# Editing a minibinder against a beetle phosphatase-like protein

The target is a low molecular weight phosphotyrosine protein phosphatase-like protein from the beetle Nicrophorus vespilloides. Its site spans the N-terminal segment, a helix face and neighbouring loops that mix aromatic and charged residues.

Target sequence: MSIAIDQSITKPLIYKYKNICRSPIAEAVLIYLIEKQYLCTLWYVDSAALGEGHVDSLPDPRAIQTLRKHSAARYLHRARQIHPSDFVKYDYIFGMDLNNISALKSQAKEVQNSKAKILLLGDYDPQGERIIRDPYNDDDLNGFEQCYQQCMRCCNAFLEQNPHTTG

Starting binder, 85 residues: QLSEEEFERKLKKAEKLAERVKKRLKELAKKNKDAFASMSIFYFPEGFFALRLLYEANGKRFFLYAPLYGDEDFEKAYAKVASIQ

Folding the sequences together gives this model.
Amino acid sequence: MSIAIDQSITKPLIYKYKNICRSPIAEAVLIYLIEKQYLCTLWYVDSAALGEGHVDSLPDPRAIQTLRKHSAARYLHRARQIHPSDFVKYDYIFGMDLNNISALKSQAKEVQNSKAKILLLGDYDPQGERIIRDPYNDDDLNGFEQCYQQCMRCCNAFLEQNPHTTG
Amino acid sequence: QLSEEEFERKLKKAEKLAERVKKRLKELAKKNKDAFASMSIFYFPEGFFALRLLYEANGKRFFLYAPLYGDEDFEKAYAKVASIQ
Repeated sequence: MSIAIDQSITKPLIYKYKNICRSPIAEAVLIYLIEKQYLCTLWYVDSAALGEGHVDSLPDPRAIQTLRKHSAARYLHRARQIHPSDFVKYDYIFGMDLNNISALKSQAKEVQNSKAKILLLGDYDPQGERIIRDPYNDDDLNGFEQCYQQCMRCCNAFLEQNPHTTG
Repeated sequence: QLSEEEFERKLKKAEKLAERVKKRLKELAKKNKDAFASMSIFYFPEGFFALRLLYEANGKRFFLYAPLYGDEDFEKAYAKVASIQ
């Protein structure tokens, strides 16, 4: 059991916007990779949604099924609403597509002392797939599997390119 | 991995822990207007749940990562959260 008081902690935030499919997968994957690398005392991963209508939303059952298939997550995570303080307190805020990035950048302009780097998670994909597609309207689970694999690539690359430095 | 039966048993304990932690964080927020709090419980494929919590107030930061390997760890984790001032 670890407690960090006055410790330097890197804080990525997964941004959700009308998306109960991609963002839960991305969050679960990032948390899993942090634990696998013994970094859970050095990284704090959170998520937040736009607007009250997305607060307390559960992940899509197909996202949960995909995570279970990979033995990644059986986690009941209920996102909170994004707040102006997130842009000050978090080091990174990830969006899944360009609409997410545009919305986040617009909100950040209204925040004094915004420090968060607003990043497209897919920019880390070694395969060059910049957008993590929303599989919400798919007829089967293949799009959810592709999302999982892409999140694995992106989050691995992100962690490799941003090794933790202790303060 | 946990068996399905053991997973469900510990999931119930994790849900109770989450409720207690949320209640404690709400109490702290009433006392600290600038408080920032975030918590979650996650299941790792190696077969355990873990509590993750970040609380910041009054220029100080409390970060807790508490693996919940055995039943006693649930109460130990809550004791740490309860001690936040």

All structures and binding effects described here are computed predictions rather than measurements. Each mutant is built on the parent sequence, meaning the best design so far, and compared with it. Edited residues always belong to the binder, which meets the target mainly through three strands.

## The strands and adjoining loop

Grafting Phe42→Trp + Tyr43→Glu onto the parent sequence leaves its predicted grip about the same. In strand 1, the larger Trp42 keeps the contacts with target Ala28, Ile31, Ala73 and Tyr75 and adds Glu27 and Arg74. Glu43 trades packing against target Arg74 for a salt bridge and a backbone hydrogen bond. The added contacts bring no net gain, and neither edit is kept.

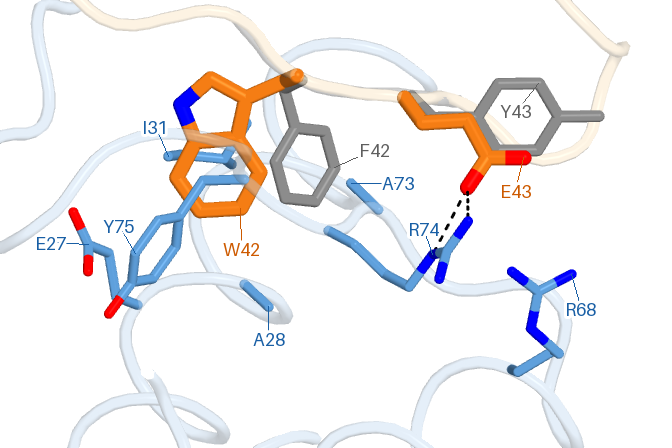
Phe42→Trp + Tyr43→Glu, with old side chains gray, new ones orange and target residues, including Ile31 and Arg74, blue. The close-ups each come from a single predicted structure, whose polar contacts are dashed; some don't hold up in repeat predictions, and the text doesn't count them.

The model says Tyr43→Ile + Arg61→Ile greatly weakens the interface. Tyr43 normally rests against target Arg74, while Arg61 in strand 3 hydrogen-bonds to the backbone of target Gln7. Isoleucine offers neither a ring nor a side-chain donor, but the mutant cannot be placed reliably, so the cause is uncertain.

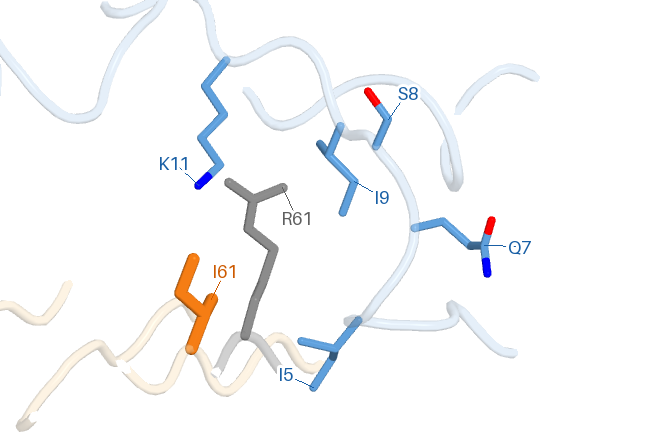
Arg61→Ile near target Gln7, Ile9 and Lys11.

For Glu56→Asp + Tyr65→Thr, the prediction is sharply reduced binding. Glu56 in strand 2 forms salt bridges with target Lys11 and Lys89, and the Tyr65 side chain in strand 3 reaches target Glu35 and Cys40. The shorter replacements may fall short of these partners, though no dependable structure confirms it.

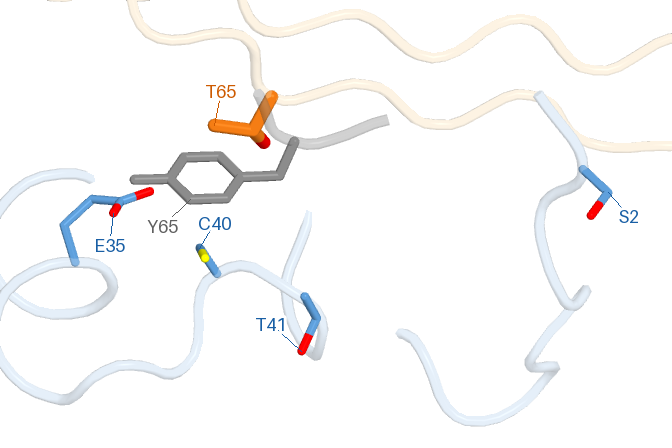
Tyr65→Thr near target Ser2, Glu35 and Cys40.

The Pro45→Leu + Arg52→His + Tyr65→Met mutant looks like a large step backward in the model. It alters a loop proline lying against target Tyr32, Ser71 and Ala72, a strand 2 arginine bonded to the target Val45 backbone, and the tyrosine bonded to target Glu35. No credible complex emerges, and the blame cannot be apportioned.

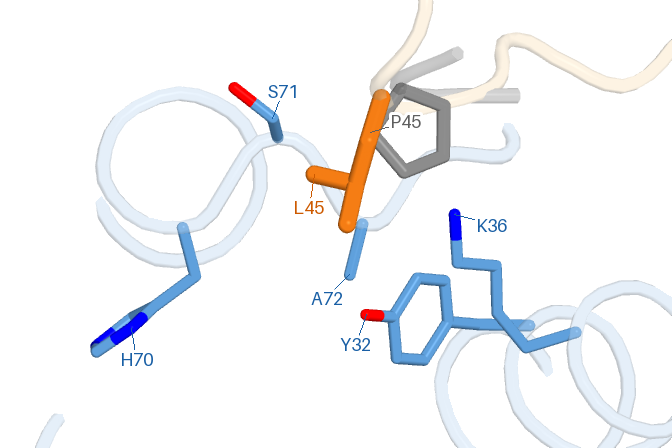
Pro45→Leu near target Tyr32, Ser71 and Ala72.

Introducing Pro45→Ala alone leaves the computed grip essentially unchanged. Alanine retains the contact with target Ser71 but gives up Tyr32 and Ala72, suggesting that the proline ring is dispensable. The parent sequence stays as it is.

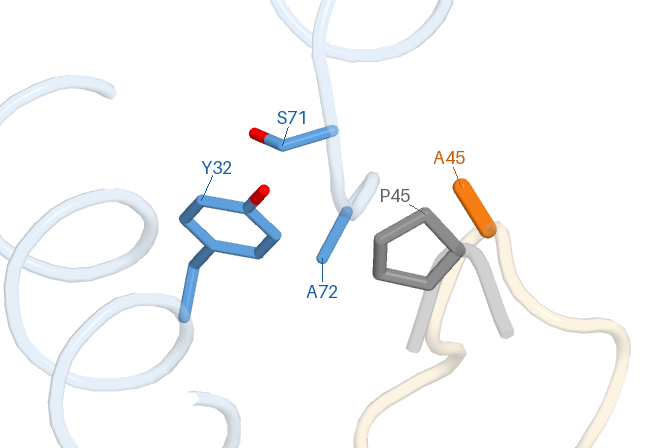
Pro45→Ala beside target Tyr32, Ser71 and Ala72.

According to the model, Phe44→Gln + Ala66→Leu weakens the interface severely. Phe44 in strand 1 covers Ile31, Tyr32 and Glu35 of the target helix, and Ala66 in strand 3 touches target Met1. Glutamine may be too polar for that helix face, or leucine too bulky, but the new contacts are unresolved.

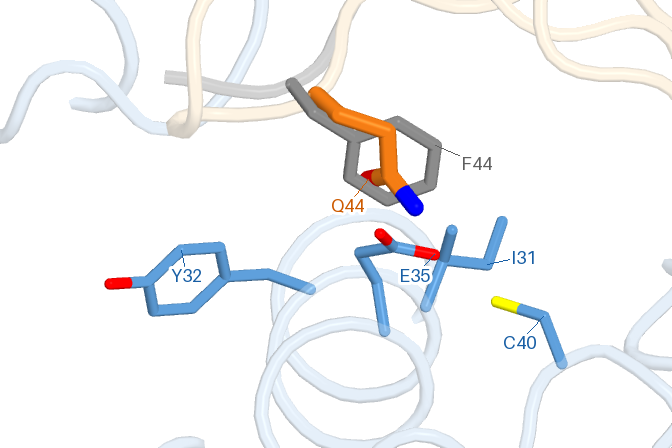
Phe44→Gln, laid onto the earlier design's pose, near target Ile31, Tyr32 and Glu35.

With Phe36→His + Tyr43→Phe, the predicted result is reduced binding. His36 in strand 1 still meets target Lys89 but loses Tyr90. Phe43 exchanges packing against target Arg74 for a backbone hydrogen bond, and binder Phe42 loses target Ala28. Diminished packing is a plausible cause.

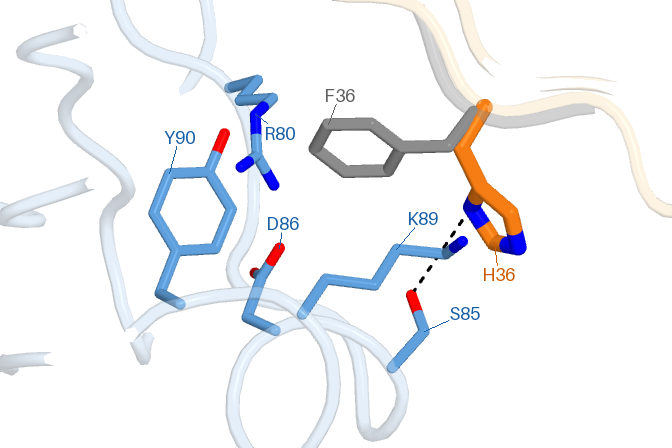
Phe36→His near target Ser85, Lys89 and Tyr90.

## The second helix and first strand

The Asp73→Ile + Ala77→Phe mutant looks like a major setback in the prediction. Both original residues sit in helix 2 and only graze target Met1. Such slight contacts do not explain why the mutant has no well-defined placement.

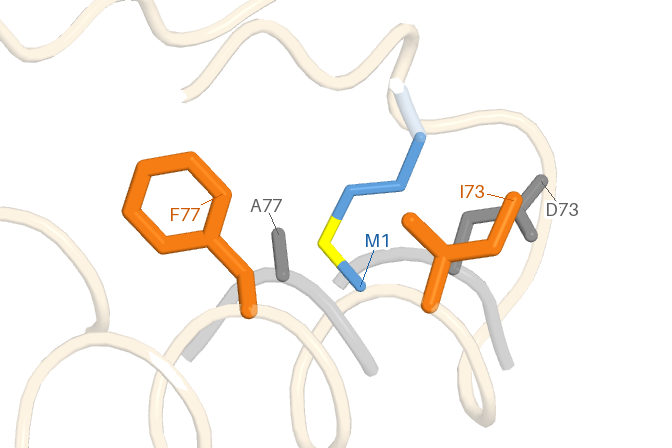
Asp73→Ile + Ala77→Phe beside target Met1.

Grafting Met39→Lys + Phe44→Arg + Ala77→Phe onto the parent sequence greatly loosens its predicted grip. Met39 bonds to target Tyr44 through its backbone, which lysine could also do, whereas arginine would put a charge where Phe44 covers hydrophobic target Ile31. That mismatch may matter, but the complex is unresolved and Ala77→Phe is also a suspect.

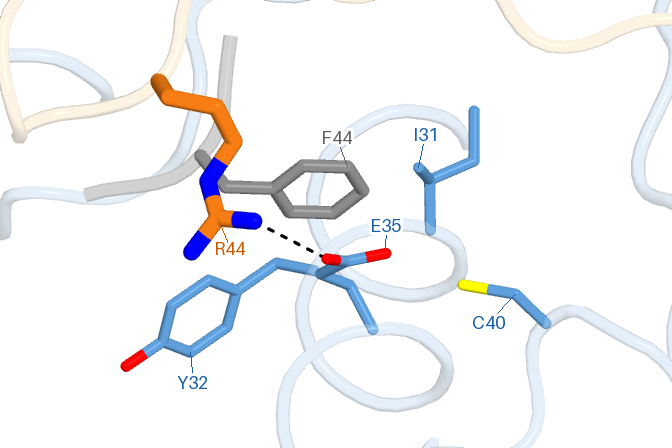
Phe44→Arg near target Ile31, Tyr32 and Glu35.

The model says Ser40→Trp + Ile41→Leu + Lys80→Trp weakens the interface drastically. Ser40 lies against target His77, Ile41 brushes target Tyr75, and Lys80 in helix 2 meets target Met1 and Ile3. The tryptophans may crowd these surfaces, although no trustworthy arrangement is found.

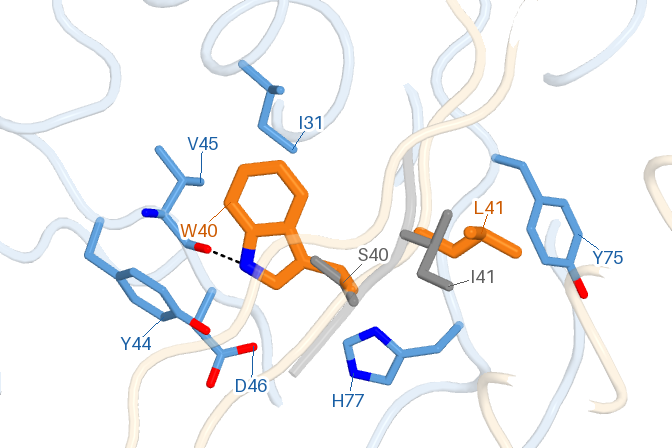
Ser40→Trp + Ile41→Leu near target Tyr44, Tyr75 and His77.

## Polar and charged positions across the strands

For Arg61→Gln, the prediction is enhanced binding. Arginine holds a positive charge close to target Lys11. Neutral glutamine keeps the hydrogen bond to target Gln7, bonds through its backbone to target Asp6 and touches target Ile9. Relieving repulsion while remaining polar probably helps, a combination the earlier isoleucine lacks. The edit enters the parent sequence.

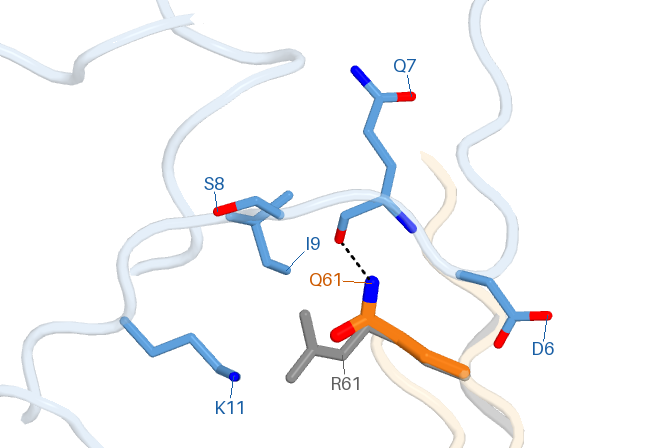
Arg61→Gln near target Asp6, Gln7, Ile9 and Lys11.

The Glu56→Lys mutant looks like a large step backward in predicted binding. It reverses the charge that pairs with target Lys11 and Lys89. No reliable complex results, most likely because attraction turns into repulsion.

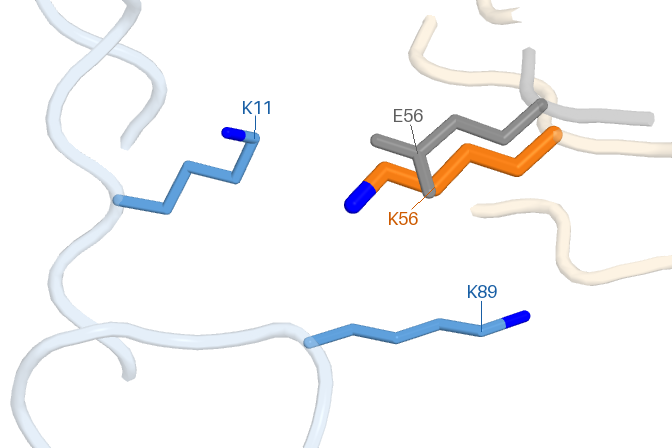
Glu56→Lys beside target Lys11 and Lys89.

Adding Ser40→Asn + Arg52→Asn improves the computed grip. Asn40 preserves serine's packing against target His77 and adds hydrogen bonds to target Tyr44, His77 and the Val45 backbone, as suits an amide that both donates and accepts. Asn52 keeps target Tyr44 but relinquishes Ile31 and Val45. Their contributions cannot be separated, and both are carried forward.

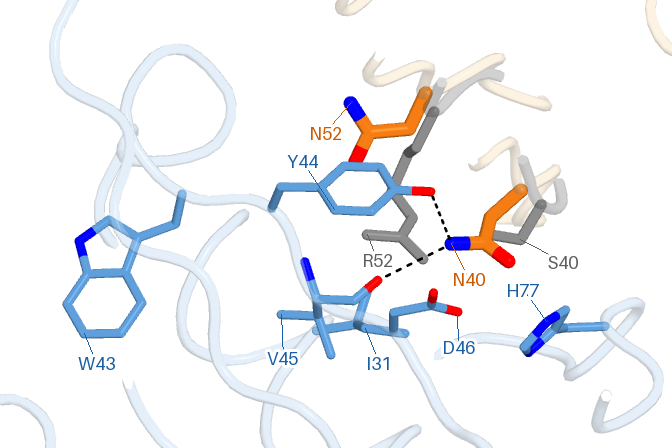
Ser40→Asn + Arg52→Asn near target Tyr44, Val45 and His77.

In the model, Asn40→Phe weakens the interface. The ring presses against target Ile31, Tyr44, Val45 and His77 but forfeits asparagine's hydrogen bonds. This spot appears to reward polar pairing over added hydrophobic contact, and Asn40 stays.

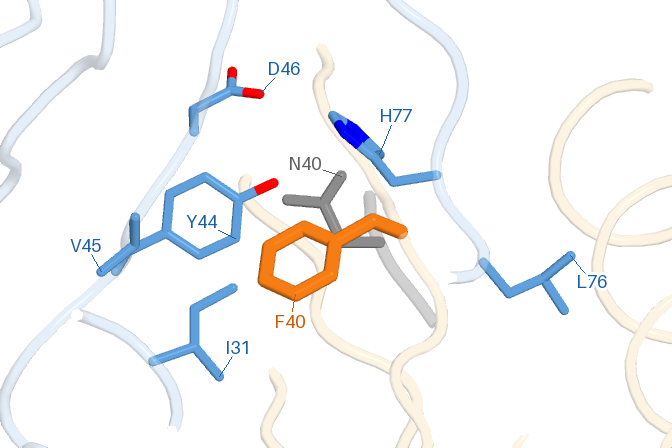
Asn40→Phe among target Ile31, Tyr44, Val45 and His77.

## The target's N-terminus and helix face

For Ala66→Gln, the prediction is little change in binding. Glutamine leaves target Met1 and merely skims Ser2, while binder Leu64 and Lys80 also lose Met1. That terminal packing seems to count for little, and the edit is not retained.

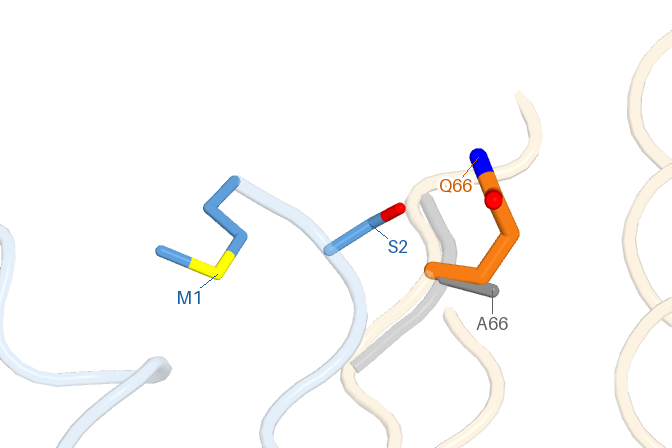
Ala66→Gln beside target Met1 and Ser2.

The Tyr43→Leu + Phe48→Tyr mutant looks like a step backward in the model. Leu43 maintains the backbone bond and packing with target Arg74, and Tyr48 in strand 2 turns a marginal contact with target Glu35 into a hydrogen bond. The contacts do not explain the decline.

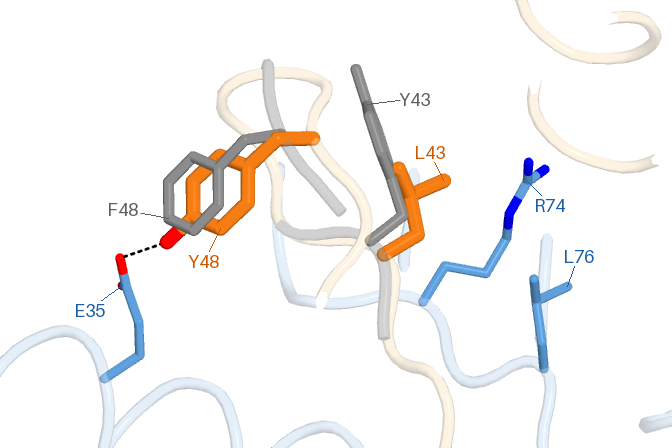
Tyr43→Leu + Phe48→Tyr near target Glu35, Arg74 and Leu76.

Grafting Phe42→Tyr + Phe44→Met + Pro45→Asn onto the parent sequence improves its predicted grip. Tyr42 keeps target Ile31, gains His77 and hydrogen-bonds to the target Val45 backbone. Met44, still hydrophobic, holds target Ile31 and Glu35 but loses Ala73. Asn45 stays against target Tyr32 and converts packing with Ser71 and Ala72 into hydrogen bonds. Its backbone, which has the NH that proline lacks, bonds to target Glu35, as does that of binder Glu46. These polar links may underlie the gain, and all three edits are kept.

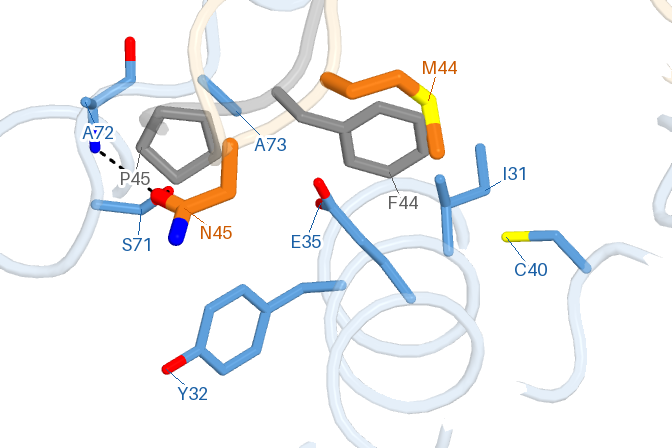
Phe44→Met + Pro45→Asn near target Ile31, Tyr32, Glu35, Ser71 and Ala72.

The model says Asn45→Tyr + Lys60→Glu + Phe63→Tyr weakens the interface. Tyr45 keeps the backbone bond to target Glu35 but loses the hydrogen bonds to Ser71 and Ala72. In strand 3, position 60 hardly contacts target Asp6 either way, while Tyr63 adds bonds to the backbone of target Cys40 and Trp43. The loop's losses may outweigh that addition, and the edits are dropped.

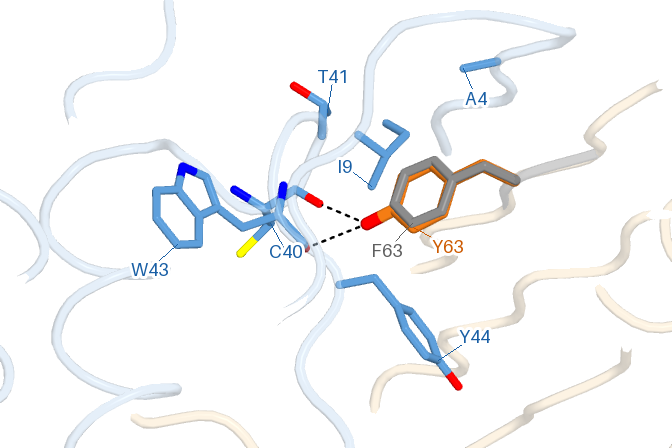
Phe63→Tyr near target Ala4, Cys40, Trp43 and Tyr44.

## The whole interface

The best design carries Ser40→Asn + Phe42→Tyr + Phe44→Met + Pro45→Asn + Arg52→Asn + Arg61→Gln. It is predicted to bind far better than the starting binder, with a confidently modelled interface.

Final sequence: QLSEEEFERKLKKAEKLAERVKKRLKELAKKNKDAFASMNIYYMNEGFFALNLLYEANGKQFFLYAPLYGDEDFEKAYAKVASIQ

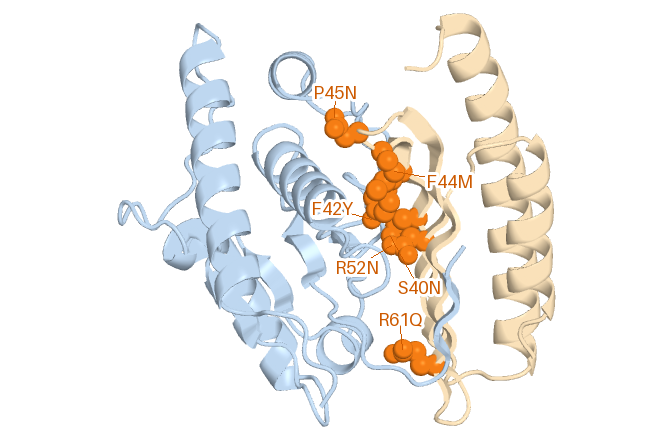
The final complex, with the target pale blue, the binder pale orange and the changed side chains as orange spheres.

The predictions favor a binder whose strand 3 pairs with the target's N-terminal backbone, joining binder positions 61, 63 and 65 to target Asp6, Ala4 and Ser2. Near the target's lysines, they favor neutral, polar glutamine at 61 and glutamate at 56.

In strand 1 and its loop, the preferred combination is asparagine at 40 for the polar patch around target Tyr44 and His77, tyrosine at 42 and a hydrophobic residue at 44 over target Ile31, and asparagine at 45 beside target Ser71. Aromatic rings at 36, 43 and 65 and asparagine at 52 accompany them, though most of these preferences rest on grouped edits.

The predictions argue against positive charge at 56 or 61, a bulky ring at 40 and, less certainly, a polar or charged side chain at 44. They favor matching the target's charges and hydrogen-bonding groups over simply adding contacts.